# Antibody Fv substitutions against a Fur family regulator

The starting design is an antibody Fv modelled against a helix and neighboring strands of a Fur family transcriptional regulator from Lentilactobacillus. All structures and changes in binding described here come from computation, not measurement.

Target sequence: MPAAIEQATKVLKENNFKITKQRRAMIEFLVGTATHKFVEVTSIDDFMRKTFPNMSHNTIYRNISEFANLGIVERQVQGDRASVKFQCDFQHEHHHHFICSNCGKVIELKDCPLSPEITSQLAGCEVTGHLFQIYGLCPQCVNLMNN

Starting design: VH: QVQLQQSDAELVKPGASVKISCKASGYTFTDLEIHWAKQKPEQGLEWIGYIDPEDGDTKYNEKFKGKATLTADKSSSTAYMQLNSLTSEDSAVYFCKRDDNEHWGQGTTLTVSS VL: DIQMTQSPASLSVSVGETVTITCRASENIFNAVAWYQQKQGKSPQLLVYAASNLADGVPSRFSGSGSGTQYSLKINSLQSEDFGSYYCQHFDILPETFGGGTRLEIK

Predicted complex (target, then binder):
Amino acid sequence: MPAAIEQATKVLKENNFKITKQRRAMIEFLVGTATHKFVEVTSIDDFMRKTFPNMSHNTIYRNISEFANLGIVERQVQGDRASVKFQCDFQHEHHHHFICSNCGKVIELKDCPLSPEITSQLAGCEVTGHLFQIYGLCPQCVNLMNN
Amino acid sequence: QVQLQQSDAELVKPGASVKISCKASGYTFTDLEIHWAKQKPEQGLEWIGYIDPEDGDTKYNEKFKGKATLTADKSSSTAYMQLNSLTSEDSAVYFCKRDDNEHWGQGTTLTVSS
Amino acid sequence: DIQMTQSPASLSVSVGETVTITCRASENIFNAVAWYQQKQGKSPQLLVYAASNLADGVPSRFSGSGSGTQYSLKINSLQSEDFGSYYCQHFDILPETFGGGTRLEIK
Repeated sequence: MPAAIEQATKVLKENNFKITKQRRAMIEFLVGTATHKFVEVTSIDDFMRKTFPNMSHNTIYRNISEFANLGIVERQVQGDRASVKFQCDFQHEHHHHFICSNCGKVIELKDCPLSPEITSQLAGCEVTGHLFQIYGLCPQCVNLMNN
Repeated sequence: QVQLQQSDAELVKPGASVKISCKASGYTFTDLEIHWAKQKPEQGLEWIGYIDPEDGDTKYNEKFKGKATLTADKSSSTAYMQLNSLTSEDSAVYFCKRDDNEHWGQGTTLTVSS
Repeated sequence: DIQMTQSPASLSVSVGETVTITCRASENIFNAVAWYQQKQGKSPQLLVYAASNLADGVPSRFSGSGSGTQYSLKINSLQSEDFGSYYCQHFDILPETFGGGTRLEIK
């Protein structure tokens, strides 16, 4: 069994979540498809409903929200589509992404862009969140276009 | 057929308690959480909380902690909501629903007369 | 708590018109939104789940859209049976919250 599945299972147990067949199947799917890219929630929903026909759509979306709150997955919206990526390492600080527009490759960024220079411009404001993504071409895709 | 049948309307005095039932049929009762919501005519719908009938685990909207107590009885496939220390502000229609949002009880009207 | 701001609060329209109802979430809810129709004296009935997925048996003149913090329910070619109240609800993080509702009335 891959170490990533066991790490996610451990996080769930430590936070008093039951390890159901449904939660395990969802984690296995995410590890297999979403470790290196964002995958649409509708794809997760389709997989889960084919495997567990009685599972509600709301339960699937709630499980994804629970996983995100526990740091097991990261969520984003791109255009009209909600998508998730599996977290490979639960002990790193919160990260931001570069996303290759051609192949979907994700490069983790360790620094938070919300700096004192930016937050000082928001004096008196209550900041409730932010989104930071960089889009472009990864080195492999740049090389393909230059050759 | 999935059905959630709620108990009849209640007329109660301020300070009393009431227990509203929600009897499930047509599916395995322990498969999905049961949620409760409050609806007043001018204030719309408010989520109260849910119960997982499998193990009795509950989650509450903070606004209703101390007001509402959710329980479930596996043997009768019935979820319950007890409302305590009733005031006129508790007068509303109360619904149970499955976690899937597709199956709702018919509603139970609670009237707290002063 | 995530607040759902629904607009308009009421709307008078004629049969055959196209109607759009909107909900704005105070935070990103990642398409975890449901839309309901409620007839007077009845329980809510699910129209749309997960922002854009039509529930079984709901006419195709209904559609949901949106992402992030902005969501909409659209009714094309309004029919006489479509009058009533409409609610959005998020189911992302607890507590779940509902929009204030939209009363759709015949003009």

Residues are numbered sequentially along each chain, not by an antibody scheme. At the target helix, heavy-chain Asp99 and Asn101 hydrogen-bond to Asn58, and Asp99 also engages Thr59 and Arg62. Light-chain Tyr49 meets target His57, Phe91 rests against target Asn58 and Tyr61, and Glu96 pairs with target Arg62. On the strands, light-chain Phe30 covers target Arg75, Gln76 and Val77, while Asp92 forms a salt bridge with Arg75.

## 1. Light-chain p.Phe91Thr

On this prediction, p.Phe91Thr would make binding weaker than in the starting design. The CDR-L3 phenylalanine lies against target Asn58 and Tyr61, whereas threonine keeps no stable contact and the binder shifts position. The short side chain probably cannot fill the space the ring occupies, and the candidate is dropped.

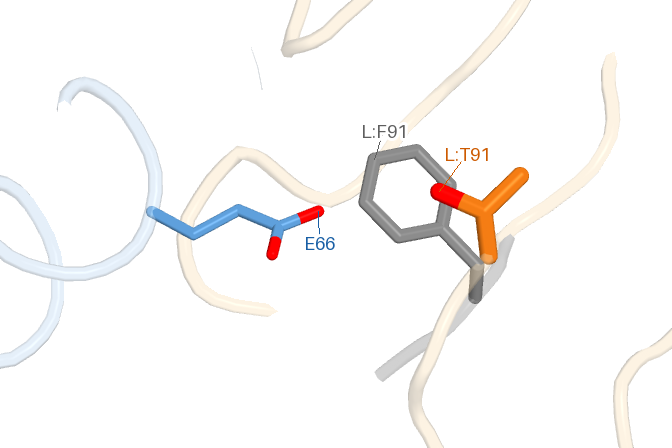
Light-chain p.Phe91Thr near target Glu66, with the previous binder overlaid on the new pose, the old side chain gray, the new one orange and target residues blue. Only one of the repeated predictions is pictured each time, with dashes for its possible hydrogen bonds; the text follows the consensus of the predictions, so the two can differ.

## 2. Heavy-chain p.Glu54Gln

Taken on its own, p.Glu54Gln appears binding-neutral in the model. This CDR-H2 glutamate only grazes target Lys18, and glutamine makes no lasting contact. The charge seems too peripheral to matter, and the starting design remains the current lead.

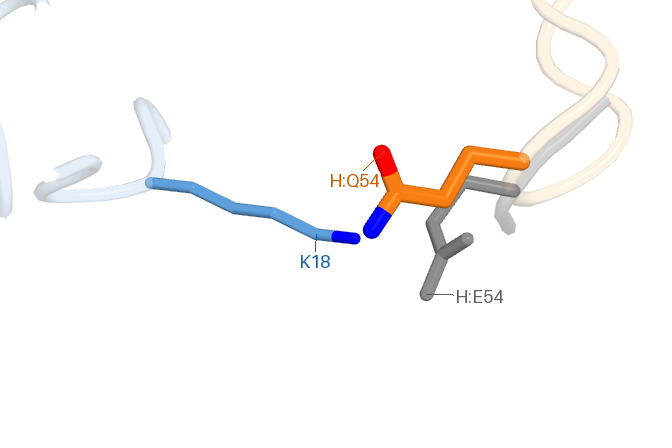
Heavy-chain p.Glu54Gln beside target Lys18.

## 3. Heavy-chain p.Asp100Tyr

With p.Asp100Tyr, the binder is predicted to bind much less tightly. Asp100 in CDR-H3 only brushes target Ser56 and Asn58, yet the tyrosine variant cannot be placed reliably on the target. A bulky ring may crowd the start of the helix or distort the loop, though the contacts cannot settle this. Asp100 stays.

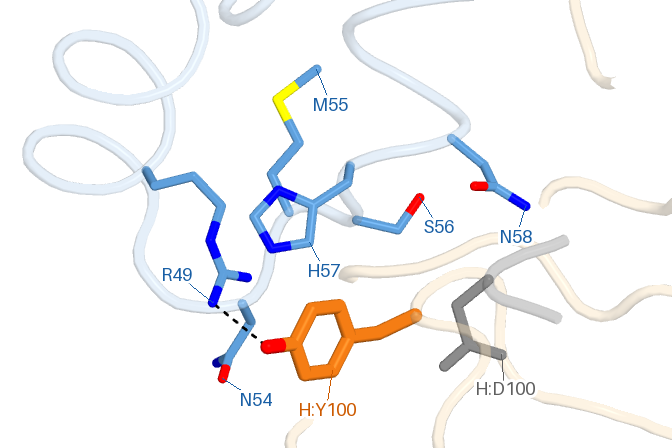
Heavy-chain p.Asp100Tyr with target Arg49 and Asn54 through Asn58.

## 4. Light-chain p.Ala32Gly

The prediction is that p.Ala32Gly would weaken binding. Both residues make only marginal contact with target Tyr61, so the contacts leave the loss unexplained. Glycine may make CDR-L1 more flexible, and alanine is retained.

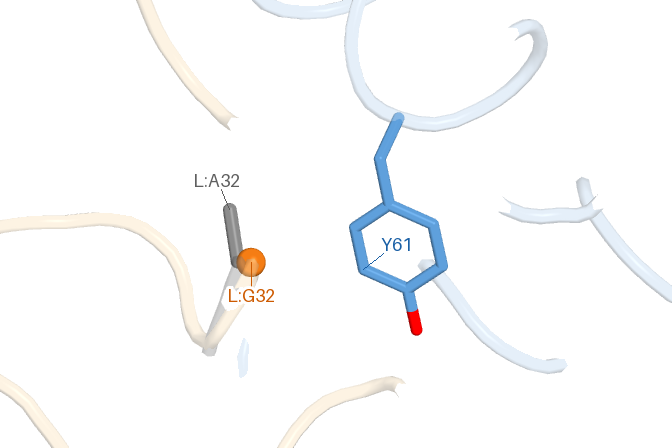
Light-chain p.Ala32Gly beside target Tyr61.

## 5. Light-chain p.Phe91Leu

By itself, p.Phe91Leu appears to disfavor binding in the model. Leucine still reaches target Asn58 but loses Tyr61, and new hydrogen bonds from heavy-chain Asp99 to target Asn58 and the Thr59 backbone do not compensate. Hydrophobicity alone seems insufficient here, so Phe91 stays.

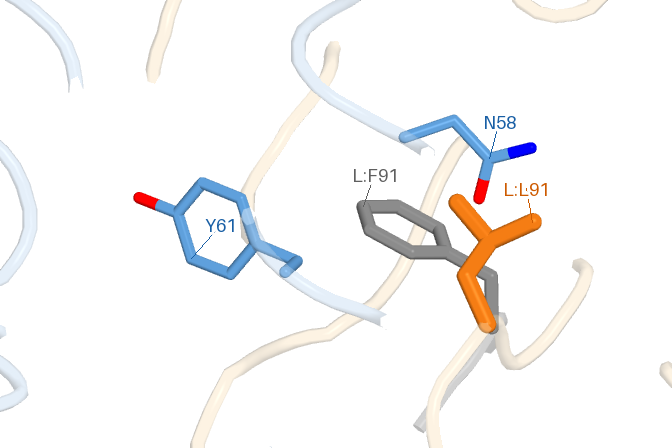
Light-chain p.Phe91Leu with target Asn58 and Tyr61.

## 6. Light-chain p.Phe30Arg

With p.Phe30Arg, the binder is expected to hold the target far less tightly. The CDR-L1 ring normally covers target Arg75, Gln76 and Val77, and the arginine variant has no dependable binding position. Losing the flat, nonpolar surface is a plausible cause, perhaps compounded by repulsion from Arg75. The candidate is dropped.

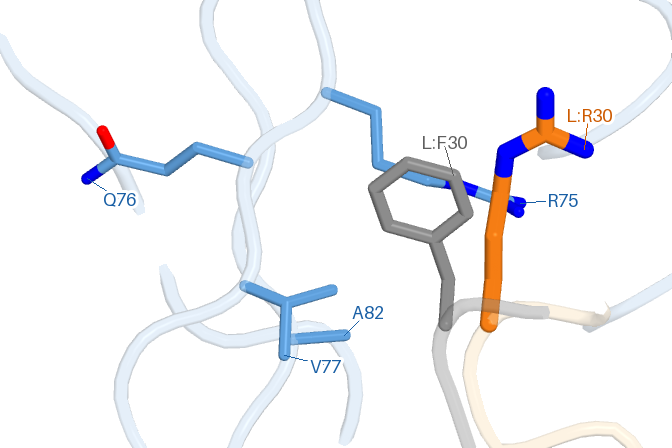
Light-chain p.Phe30Arg with target Arg75, Gln76, Val77 and Ala82.

## 7. Light-chain p.Tyr49Asn

On this prediction, p.Tyr49Asn would make binding stronger. The framework tyrosine leans on target His57 and hydrogen-bonds to it, while asparagine bonds to target Asn58 instead. Light-chain Ala50 and Asn53 now lie against His57, suggesting that the smaller residue lets CDR-L2 settle closer.

The predicted gain comes despite losing the hydrogen bond from light-chain Asn31 to the target Asp80 backbone and the salt bridge from light-chain Glu96 to target Arg62. This candidate becomes the current lead.

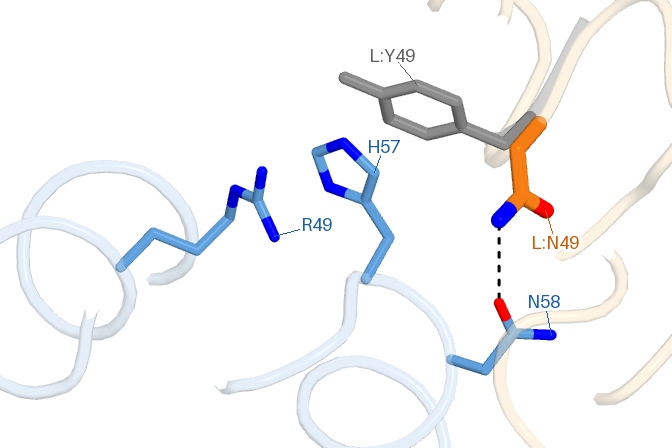
Light-chain p.Tyr49Asn with target Arg49, His57 and Asn58.

## 8. Heavy-chain p.Asp99Asn

Added to the current lead, p.Asp99Asn is predicted to favor binding. Asparagine keeps the hydrogen bond to target Thr59, gives up the salt bridge with Arg62, and moves its backbone hydrogen bond from Asn58 to Ser56. Heavy-chain Tyr50 comes to rest against Arg62, while light-chain Ala50 and Asn53 leave target His57.

A neutral amide may suit this position because it costs less to bury than a carboxylate. The substitution is carried forward alongside light-chain Asn49.

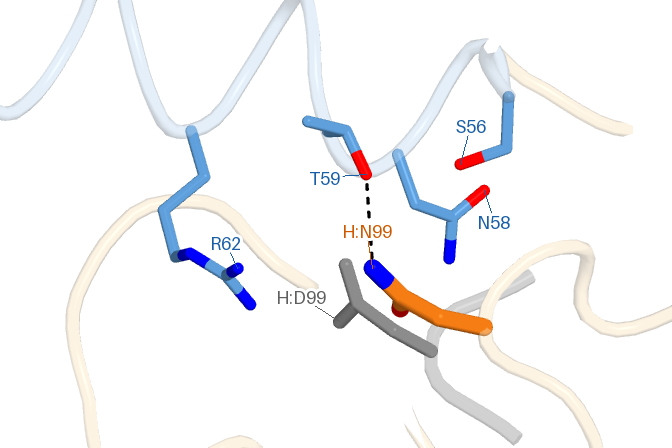
Heavy-chain p.Asp99Asn with target Ser56, Asn58, Thr59 and Arg62.

## 9. Light-chain p.Phe91Leu

With p.Phe91Leu in this newer background, the binder is predicted to bind far less tightly than the current lead. Leucine again keeps target Asn58 and loses Tyr61, and light-chain Asn49 also loses its bond to Asn58. Heavy-chain Asp31 gains contact with target Asn54, and heavy-chain Asn99 adds hydrogen bonds to Ser56 and Asn58, evidently without making up the loss. The ring may help position its neighbors, and it is kept.

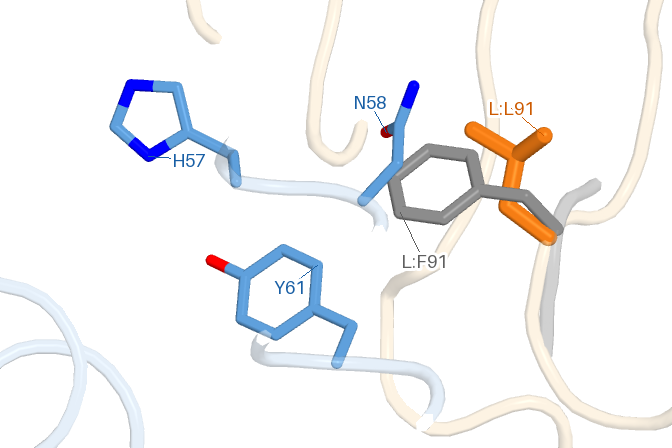
Light-chain p.Phe91Leu with target His57, Asn58 and Tyr61.

## 10. Heavy-chain p.Tyr50Phe

As modelled, p.Tyr50Phe would leave binding essentially unchanged. Either CDR-H2 ring lies against target Arg62, as aromatic groups often do with arginine. The hydroxyl seems dispensable, and the current lead keeps tyrosine.

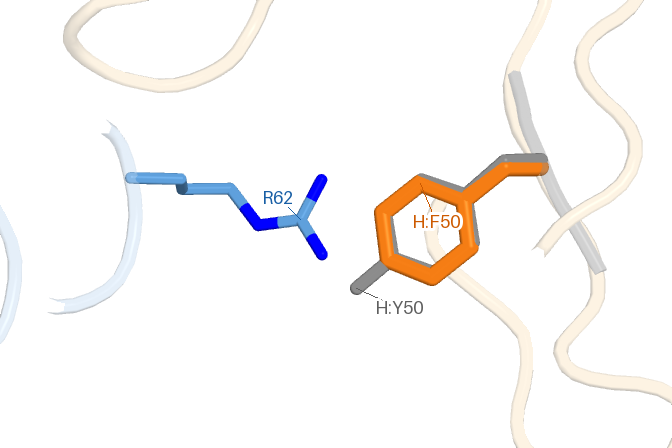
Heavy-chain p.Tyr50Phe beside target Arg62.

## 11. Light-chain p.Asn31Asp

As a single change to the current lead, p.Asn31Asp appears to favor binding in the model. The CDR-L1 asparagine by now only skims target Tyr61, Asp80 and Ala82, whereas aspartate sits firmly against Ala82. Light-chain Ser67 loses its hydrogen bond to the target Gly79 backbone. Closer seating may help, but no new salt bridge explains a benefit from the charge. This candidate becomes the current lead.

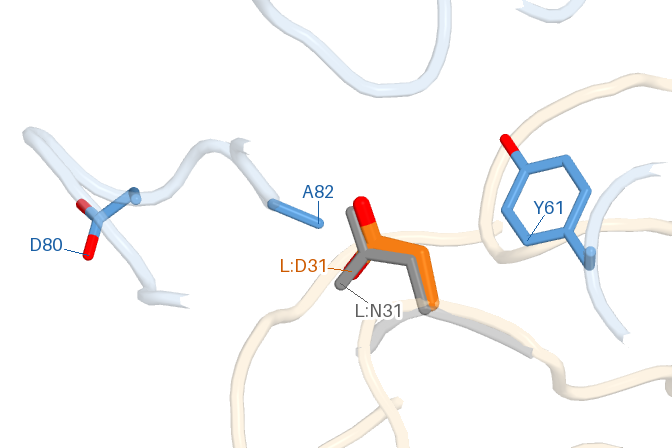
Light-chain p.Asn31Asp with target Tyr61, Asp80 and Ala82.

## 12. Light-chain p.Asp31Ile

With p.Asp31Ile, the binder is expected to bind much less tightly. Isoleucine touches target Tyr61 as well as Ala82, light-chain Phe30 reaches target Val41, and light-chain Ser67 moves from target Asp80 to Val77. Meanwhile, heavy-chain Tyr50 leaves target Arg62 and heavy-chain Asn99 loses its backbone bond to target Ser56. The branched, nonpolar side chain may tilt the Fv, gaining local contact at the heavy chain's expense. Asp31 stays.

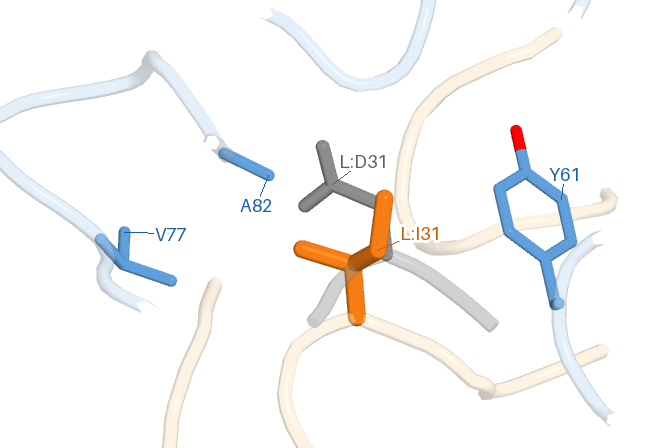
Light-chain p.Asp31Ile with target Tyr61, Val77 and Ala82.

## 13. Light-chain p.Phe30Tyr

On this prediction, p.Phe30Tyr would make little difference to binding. Both rings cover target Arg75, Gln76, Val77 and Ala82, so the site seems to accommodate a hydroxyl without rewarding it. The current lead is unchanged.

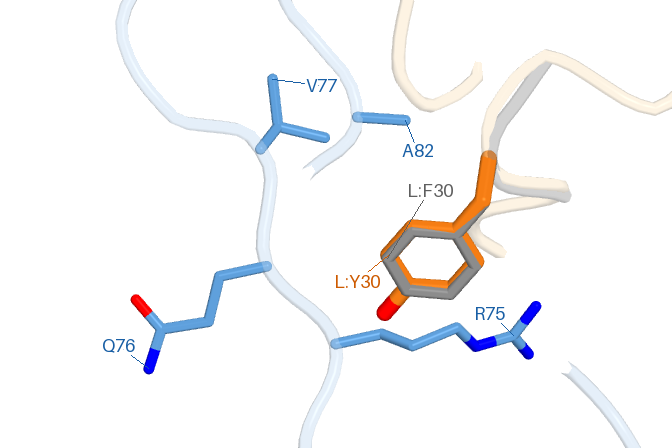
Light-chain p.Phe30Tyr with target Arg75, Gln76, Val77 and Ala82.

## 14. Light-chain p.Phe30Glu

Taken on its own, p.Phe30Glu is predicted to disfavor binding strongly. With glutamate replacing the ring on the target strands, no reliable complex emerges, although target Arg75 offers an opposite charge. Since arginine fares similarly here, loss of the aromatic surface is a likelier cause than the sign of the charge. Phe30 is retained.

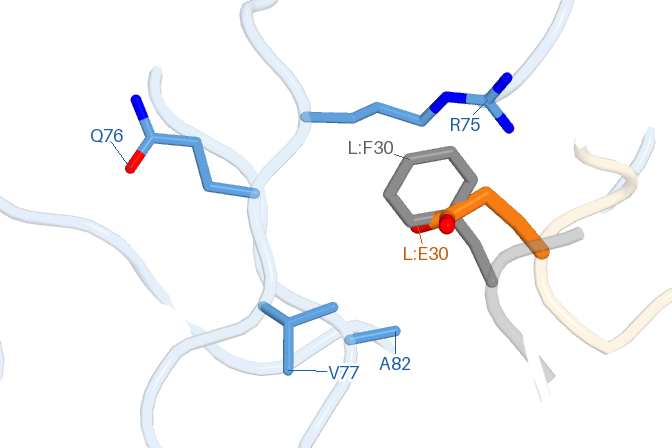
Light-chain p.Phe30Glu with target Arg75, Gln76, Val77 and Ala82.

## The resulting design and what the target favors

The best design is candidate 11, carrying light-chain p.Asn31Asp + light-chain p.Tyr49Asn + heavy-chain p.Asp99Asn. It is predicted to bind far better than the starting design, and its interface is modelled with confidence.

Final design: VH: QVQLQQSDAELVKPGASVKISCKASGYTFTDLEIHWAKQKPEQGLEWIGYIDPEDGDTKYNEKFKGKATLTADKSSSTAYMQLNSLTSEDSAVYFCKRNDNEHWGQGTTLTVSS VL: DIQMTQSPASLSVSVGETVTITCRASENIFDAVAWYQQKQGKSPQLLVNAASNLADGVPSRFSGSGSGTQYSLKINSLQSEDFGSYYCQHFDILPETFGGGTRLEIK

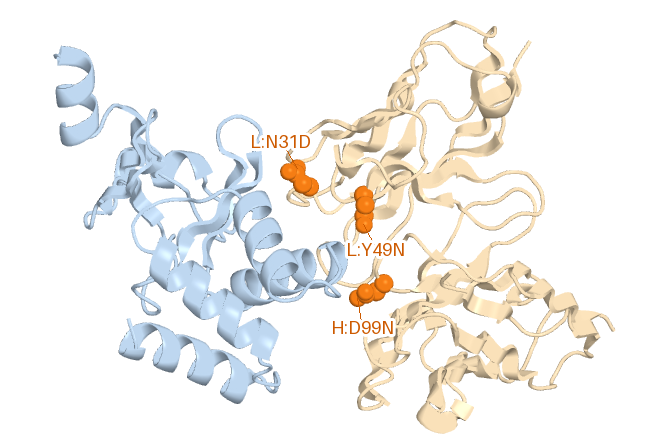
The final complex, with the target pale blue, the binder pale orange and side chains that differ from the start as orange spheres.

The predictions favor aromatic rings at light-chain 91, against target Asn58 and Tyr61, and at light-chain 30, over target Arg75 to Val77 and Ala82. Phenylalanine suits both, and tyrosine serves equally at 30. Near the start of the target helix they favor neutral amides, with light-chain Asn49 bonding to Asn58 and heavy-chain Asn99 to Ser56 and Thr59. Beside target Ala82, light-chain 31 does best with a small polar residue, aspartate above asparagine.

Target Arg62 accepts either tyrosine or phenylalanine at heavy-chain 50. The final model also shows salt bridges from heavy-chain Glu33 to target Arg62, heavy-chain Asp55 to target Lys18, and light-chain Asp92 to target Arg75, though no candidate tests these binder positions.

The predictions argue against charge at light-chain 30, threonine or leucine at 91, isoleucine at 31, glycine at 32, and tyrosine at heavy-chain 100. They also suggest judging each substitution across the whole interface, since a new local contact can coincide with costlier losses elsewhere.